# A nanobody against the helical face of a Flavobacterium NTF2 family protein

The surface covered by this nanobody was mostly helical, with aromatic and aliphatic side chains interspersed with lysines. It belonged to a nuclear transport factor 2 (NTF2) family protein from Flavobacterium.

Target sequence: MTPSEKIIHQLYTSIANGAISEMESCYSPNVKFHDPIFGTLKGMEVPKMWKMLIEKSKENLAIEYTIIKSNTYKGTAQWTAIYTFGKNKRQIKNIIKSEFHFKDGLIIKQNDDFNIWNWAKQAFGFSGFLFGWTGYMQKKIHDKAKFSLKNYKEAV

Starting nanobody: EVQLAESGGGLVEPGGSLRLSCAASGRTEDIVFMGWGRQAPGKQRELVATILGEGRTAYVDSVKGRFTISRDNAKNTVYLQMNSLKPEDTAVYYCNATDISGYLDIRESWGQGTQVTVSS

Structure prediction before any mutation:
């Protein structure tokens, strides 16, 4: 595996296994991250987000991935997150395309993209089918996710 | 937690009208949408009308043009105006609310129900 492929492999496996130190070591302190739920996160917010998601998944997270392209500076991968979500314990199978930029053996930029309406259908059921495409519901999802991250207390 | 209180059910002749009310109380600030479901004898409960906090509505085809959902934002109350009622509209009608709390913790709440009977 190339150095960039090793970083991508380490990121996904560490998240799946809840290996916090290995996940954190993938990221530059100046990383910029974006996805449809959290929007833009910077720096230490990024590992904080993964810590929160790992804790909430309680080992009910399975990850499958394929690296599509990589070189020293950029990489793309497709990954599938399979987990149980919410109090109703709905099963989520979310297919995500990640774009990475690398510098000095670390991730400096990560853009994750997935179909937010398809995610909302799985997460909220019929209500997600009806309204998950609306800017109103997507903003509610975003605001609640950001609020939860802001209030998340990391373990020492 | 959200509590829901329905009222306005009753007996009506075919072609008649009823107006259902549902008042939400408790932790209402996290409500994303409210709506009405119904359950006829021997059938599964179905949502028939919904309204988002911003006012957008959706209806099932069987009630479009006859039922109107509306919201009083100040009172956390939704209404279902049911016009041109048919015998097949006979059911127990339940108020519904969906809220998001915590890290995207989705909770559905249902009222006790109010009987609507359209006599033949």
């Amino acid at each position: 595996m190339t150095p960039s492929e090793k970083i991508i492999h380490q990121l996904y496996t560490s998240i799946a296994n809840g290996a916090i130190s290995e996940m954190e070591s993938c990221y530059s302190p100046n990383v910029k991250f974006h996805d449809p739920i959290f929007g833009t996160l910077k720096g230490m917010e990024v590992p904080k987000m993964w810590k929160m998601l790992i804790e909430k998944s309680k080992e009910n997270l399975a990850i499958e991935y394929t690296i599509i392209k990589s070189n020293t500076y950029k990489g793309t991968a497709q990954w599938t997150a399979i987990y149980t979500f919410g109090k109703n314990k709905r099963q989520i199978k979310n297919i995500i395309k990640s774009e990475f930029h690398f510098k000095d053996g670390l991730i400096i930029k990560q853009n994750d993209d997935f179909n937010i309406w398809n995610w909302a259908k799985q997460a909220f059921g019929f209500s997600g089918f009806l309204f998950g495409w609306t800017g109103y519901m997507q903003k509610k999802i975003h605001d609640k996710a950001k609020f939860s991250l802001k209030n998340y207390k990391e373990a020492v | 937690e959200v509590q829901l209180a329905e009222s306005g059910g009753g007996l009506v002749e075919p072609g008649g009208s009823l107006r259902l009310s549902c008042a939400a109380s408790g932790r209402t600030e996290d409500i994303v949408f409210m709506g009405w479901g119904r359950q006829a004898p021997g059938k599964q409960r179905e949502l028939v009308a919904t309204i988002l906090g911003e006012g957008r509505t959706a209806y099932v085809d069987s009630v479009k043009g006859r039922f109107t959902i509306s919201r009083d934002n100040a009172k956390n109350t939704v209404y279902l105006q049911m016009n041109s009622l048919k015998p097949e509209d006979t059911a127990v009608y339940y108020c519904n609310a969906t809220d998001i709390s915590g890290y995207l913790d989705i909770r559905e709440s249902w009222g006790q129900g109010t009987q609507v009977t359209v006599s033949s």

Residues are numbered sequentially along each chain, not by an antibody scheme. Each step made one or more swaps in the parent, meaning the best design up to that point. However plausible they look, the structures and binding effects were all computed, and none was measured.

## CDR3 and the CDR2 turn

The first step was T98→I in CDR3, where the threonine only grazed the target's S127. Taken alone, this variant was predicted to bind less tightly than the parent, and it was dropped. The isoleucine also just brushed S127. Elsewhere, binder V32 gained target M137 while binder L104 lost target K144, a trade that did not clearly explain the result.

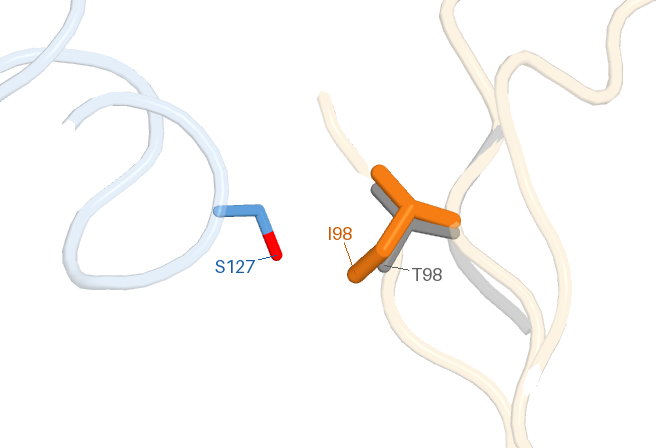
T98→I beside target S127, with the old side chain in gray, the new one in orange and the target in blue. Throughout, dashed lines are the polar contacts of just the one model drawn; the text follows the consensus of the predictions, so the two can differ.

Next came E54→D in CDR2, shortening a glutamate that lay against the target's Y136. Predicted affinity was maintained, and the parent stayed. The aspartate still reached Y136, and binder L52 picked up target T134, so the extra methylene seemed dispensable.

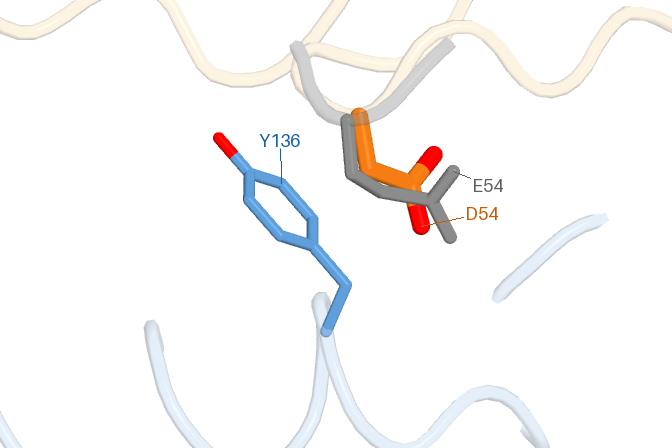
E54→D beside target Y136.

E54→V was then paired with L104→V. The glutamate rested on target Y136, while the CDR3 leucine sat among target F85, W119, I141 and K144. For modelled binding the pair was severely detrimental, and it was discarded. The nanobody could not be placed reliably on the target, leaving no new contacts to read. Valine may have underfilled the leucine's hydrophobic pocket, but neither swap could be blamed individually.

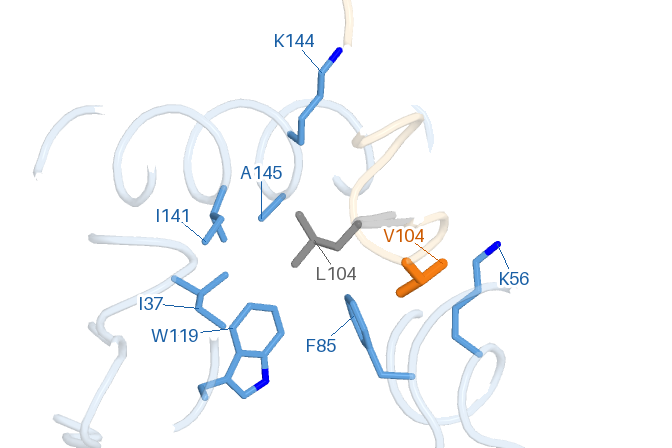
L104→V with target residues including F85, W119, I141 and K144.

G102→N added a side chain to a CDR3 residue whose backbone hydrogen-bonded to target S148. With this swap the nanobody was expected to bind as before, and the glycine stayed. The asparagine bonded to target K144 instead, and neighbouring binder Y103 left target F38, L53 and A145 for Y152. Binder T98 and I100 gained some packing, so gains and losses probably cancelled.

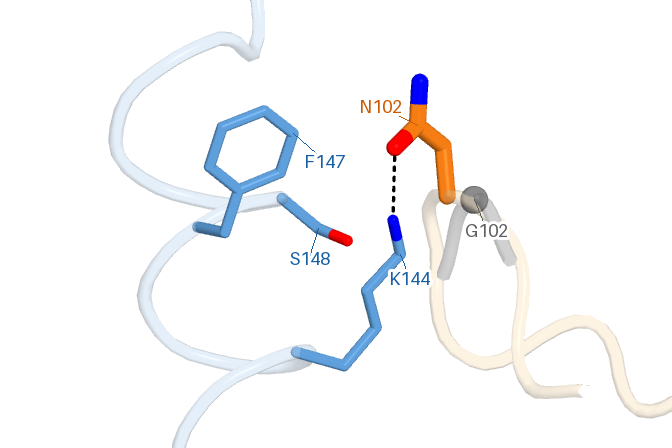
G102→N near target K144, F147 and S148.

## CDR2 against the target's L130 to Y136 stretch

A58→F enlarged a CDR2 alanine that touched target F131. On its own, the variant was predicted to bind more tightly than the parent, and it became the new parent. The ring settled on target L130 rather than F131, and binder R56 gained target W133. The likely benefit was covering hydrophobic surface beyond the reach of a methyl group.

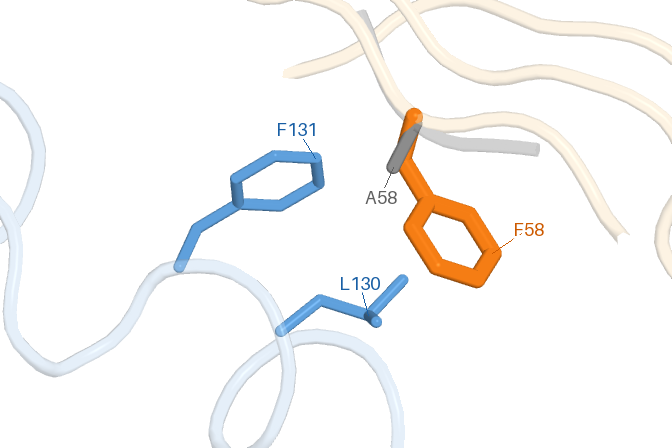
A58→F beside target L130 and F131.

E54→D returned on the F58 background, where the glutamate still met target Y136. Computed affinity held level with the parent's, and the swap was not taken up. Once again the aspartate kept Y136 and binder L52 gained target T134, suggesting that either acid could serve.

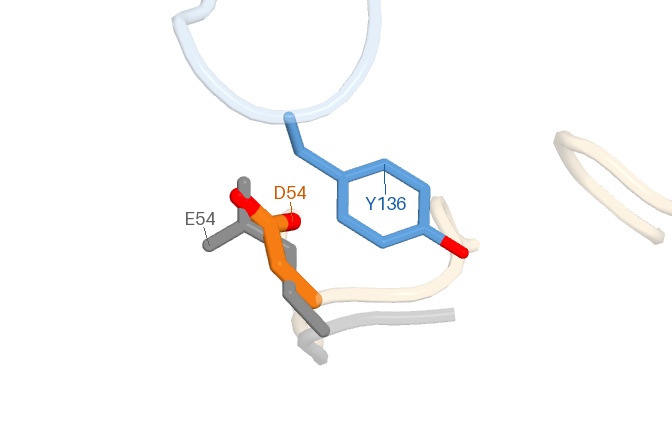
E54→D next to target Y136.

L52→W replaced a CDR2 leucine lying against target F131 and Y136. The swap was strongly detrimental to predicted binding, so leucine remained. The indole met the same aromatics, but binder F33, E54 and R56 lost their respective contacts with target S127, Y136 and W133, although binder R107 gained packing on target K87. The bulky ring probably propped its neighbours away from the surface.

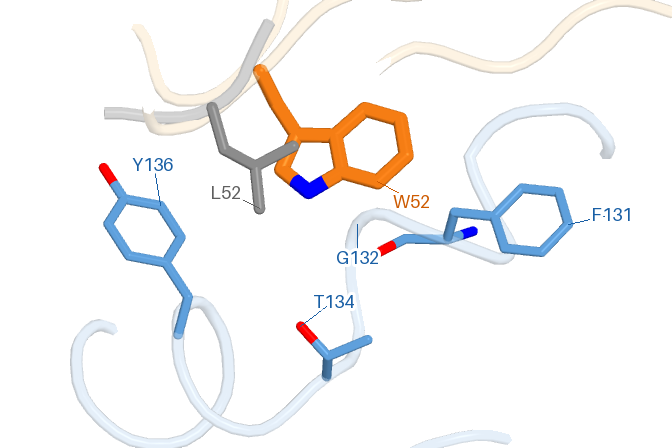
L52→W with target F131, G132, T134 and Y136.

## The tip of CDR3

L104→Y put an aromatic ring where leucine had contacted target F85, W119, I141 and K144. Carrying it, the nanobody was modelled to bind more loosely, and the parent stood. The tyrosine kept only F85 of these, reaching target I37 and A145 instead, while binder Y103 lost target F38. A rigid, polar-tipped ring apparently fitted this pocket less well than a branched aliphatic chain.

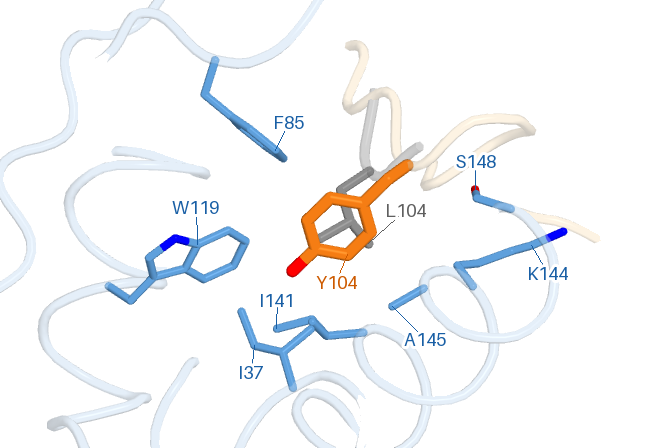
L104→Y among target residues including I37, F85, W119, I141 and A145.

Next door, Y103→L replaced a tyrosine that lay against target F38, M52, L53, K56, A145 and S148, with its backbone hydrogen-bonded to S148. By itself, this variant was predicted to bind less tightly than the parent and was set aside. Leucine retained only M52 and K56, and the hydrogen bond went too. It seemed too small to bridge the target's helices, and new packing by binder I100 and L104 evidently did not compensate.

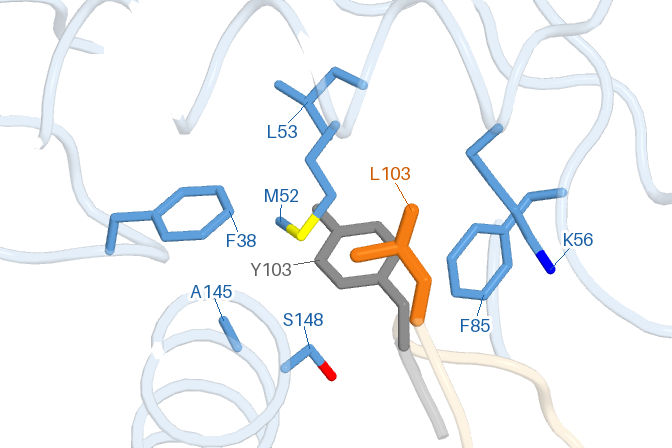
Y103→L among target residues including F38, M52, L53, K56 and S148.

## Around the target's F124, F131 and Y136

In CDR1, F33→V trimmed a ring that touched target S127, F131 and M137. Predicted affinity increased over the parent's, and V33 was carried forward with F58. The valine kept F131, while binder V32 took over M137, binder L52 reached target T134 and binder T98 reached target F124. The smaller residue may have let the surrounding loops settle closer.

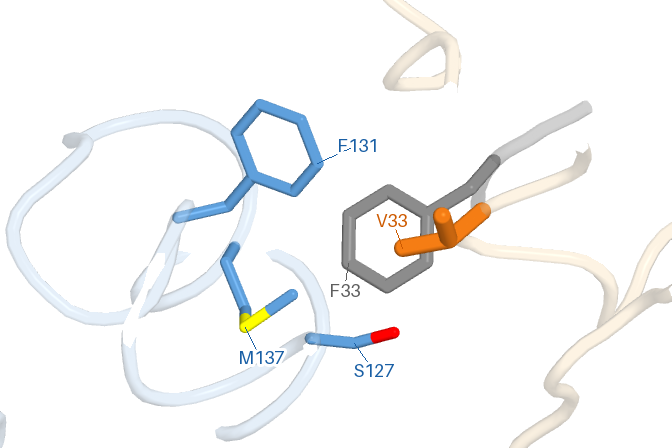
F33→V beside target S127, F131 and M137.

T98→N changed a threonine that now rested on target F124. For computed binding the swap was neutral, and it was not kept. Asparagine held F124 and hydrogen-bonded to target S127, and binder E108 gained a backbone bond to target N88. However, binder Y103 shifted toward target Y152, losing F38, L53 and its bond to S148, which plausibly offset the gains.

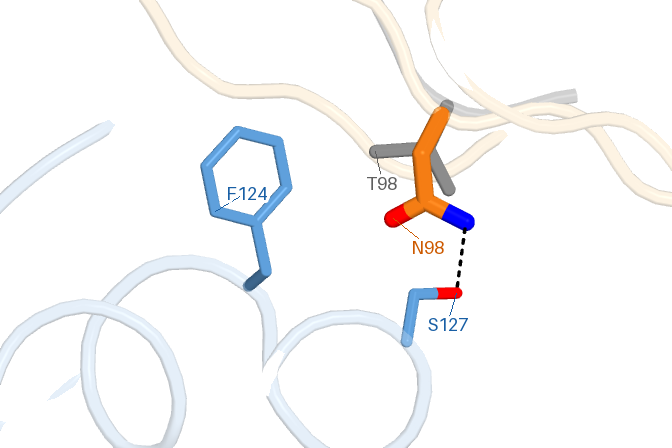
T98→N beside target F124 and S127.

G53→Y placed a ring at a CDR2 glycine that scarcely reached target Y136. With the tyrosine in place, the nanobody was expected to bind more loosely, so glycine stayed. The ring did lie against Y136, but binder T98 lost target F124. The turn may have needed glycine's backbone freedom, or simply its small size.

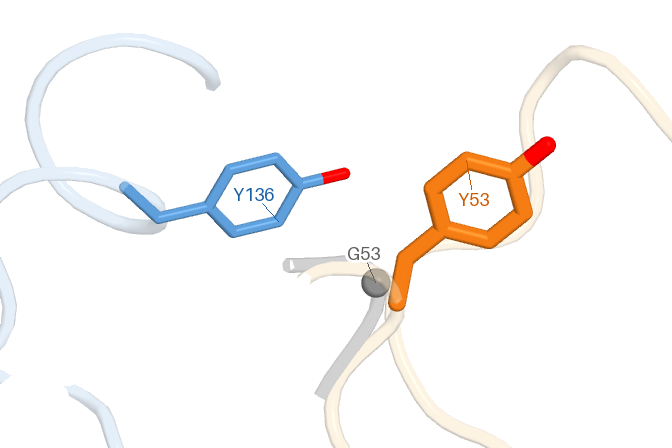
G53→Y beside target Y136.

## The flanks, at the target's K87 and L130

E54→D and R107→Y came together. The glutamate lay on target Y136, and the CDR3 arginine lay against target K87, a like charge. This variant was predicted to bind more tightly than the parent, and both swaps were carried forward. Each new residue kept its predecessor's partner. Tyrosine could plausibly cover the lysine's aliphatic stem without repelling it, and E54→D had been neutral on earlier parents. Still, R107→Y was never tried alone, so the credit belonged to the pair.

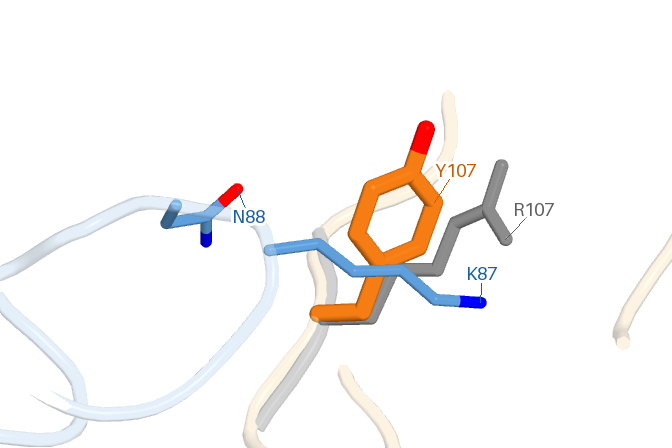
R107→Y beside target K87 and N88.

F58→Y added a hydroxyl to a ring that now contacted target F126 and L130. Modelled affinity was essentially unchanged, and phenylalanine remained. The tyrosine met the same residues, suggesting that the ring did the work and the hydroxyl was merely tolerated.

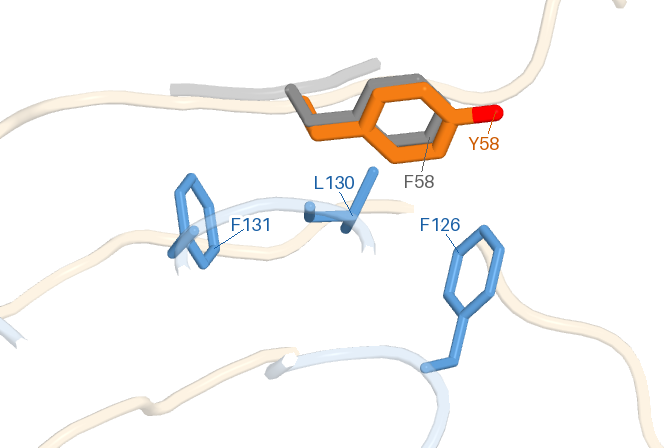
F58→Y with target F126, L130 and F131.

## CDR3 along the helix bearing the target's S148

T98→I and G102→N were combined, replacing the threonine on target F124 and the glycine bonded to target S148. Together they were neutral for predicted binding, and neither was kept. Isoleucine held F124 and asparagine bonded to target K144. Binder Y103 again traded target F38, L53 and A145 for Y152, while binder L104 gained K144 and A145. The earlier cost of T98→I did not show, perhaps because of the accompanying swap or the changed parent.

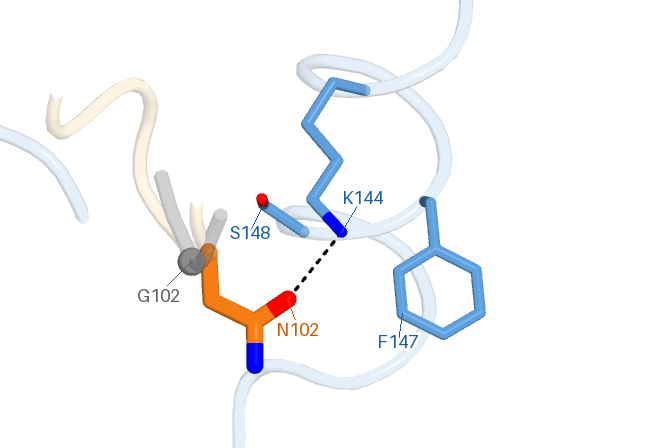
G102→N with target K144, F147 and S148.

Y103→G removed the ring spanning target F38, M52, L53, K56, A145 and S148. Without it, the nanobody was computed to bind more loosely, and the tyrosine stayed. The glycine backbone bonded to K56 and S148, and binder D105 formed a salt bridge with K56. But binder G102 lost its bond to S148, and binder L104 lost target I37 and W119. Polar contacts apparently could not replace the missing packing.

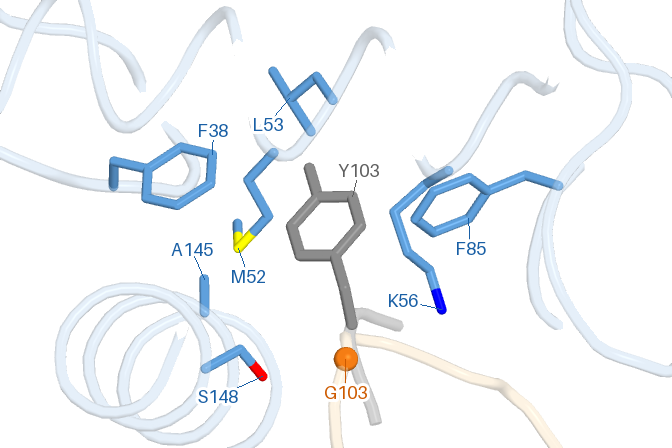
Y103→G among target residues including F38, M52, L53, K56 and S148.

## The target's A123 to L130 stretch

F58→M substituted a flexible chain for the ring on target F126 and L130. Taken alone, the variant was predicted to bind less tightly than the parent, and it was dropped. Methionine kept only L130, and binder V32, T98 and I100 lost target M137, F124 and K140, respectively. Alongside the alanine and tyrosine results, this pointed to a preference for a broad aromatic face.

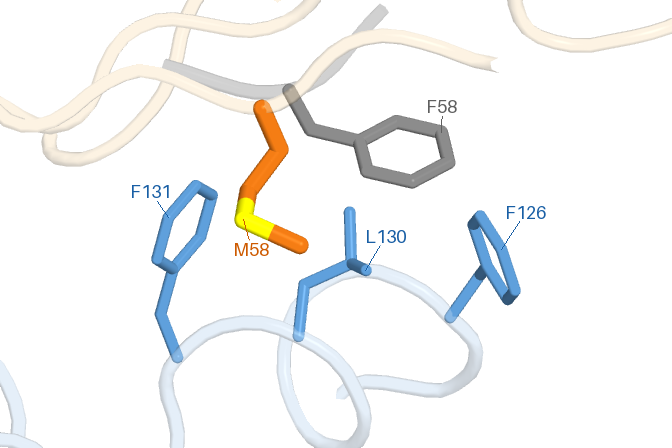
F58→M with target F126, L130 and F131.

I106→M changed a CDR3 residue that sat on target A123 and F124 and made a backbone hydrogen bond to target N88. Predicted affinity decreased relative to the parent, so isoleucine remained. Methionine held only F124, and binder V32, T98 and I100 lost the same contacts as in the previous step. Isoleucine's β-branch may have helped to brace the loop.

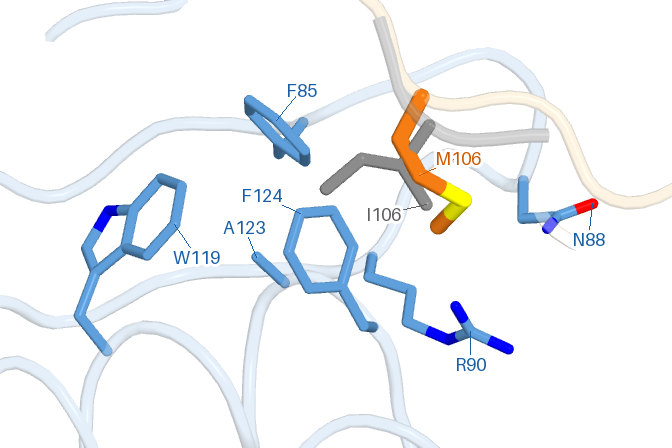
I106→M among target residues including N88, W119, A123 and F124.

## The whole interface

The best design carried F33→V, E54→D, A58→F and R107→Y. It was predicted to bind far better than the starting nanobody, with a confidently modelled interface.

Final nanobody: EVQLAESGGGLVEPGGSLRLSCAASGRTEDIVVMGWGRQAPGKQRELVATILGDGRTFYVDSVKGRFTISRDNAKNTVYLQMNSLKPEDTAVYYCNATDISGYLDIYESWGQGTQVTVSS

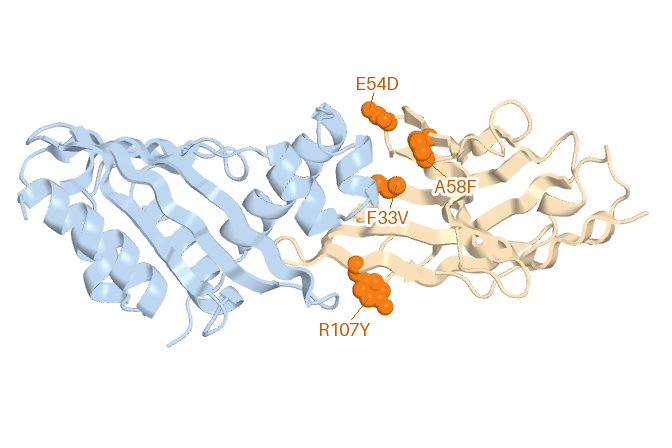
The final complex, with the target in pale blue, the nanobody in pale orange and the side chains that differ from the start as orange spheres.

The predictions favored a largely hydrophobic interface anchored by CDR3: tyrosine at 103 bridging the target's helices, leucine at 104 against target W119 and I141, and isoleucine at 106 on target A123 and F124. Elsewhere on the binder they favored an aromatic ring at 58 over target F126 and L130, and compact residues near target F131 and Y136, namely valine at 33, leucine at 52 and glycine at 53. Either acid served at binder position 54, and with aspartate there, tyrosine at 107 suited the spot beside target K87.

The same predictions argued against large rings at binder positions 52, 53 and 104, smaller residues at 103, and methionine at 58 or 106. New hydrogen bonds from 98 or 102 brought no expected gain when binder Y103 lost packing at the same time.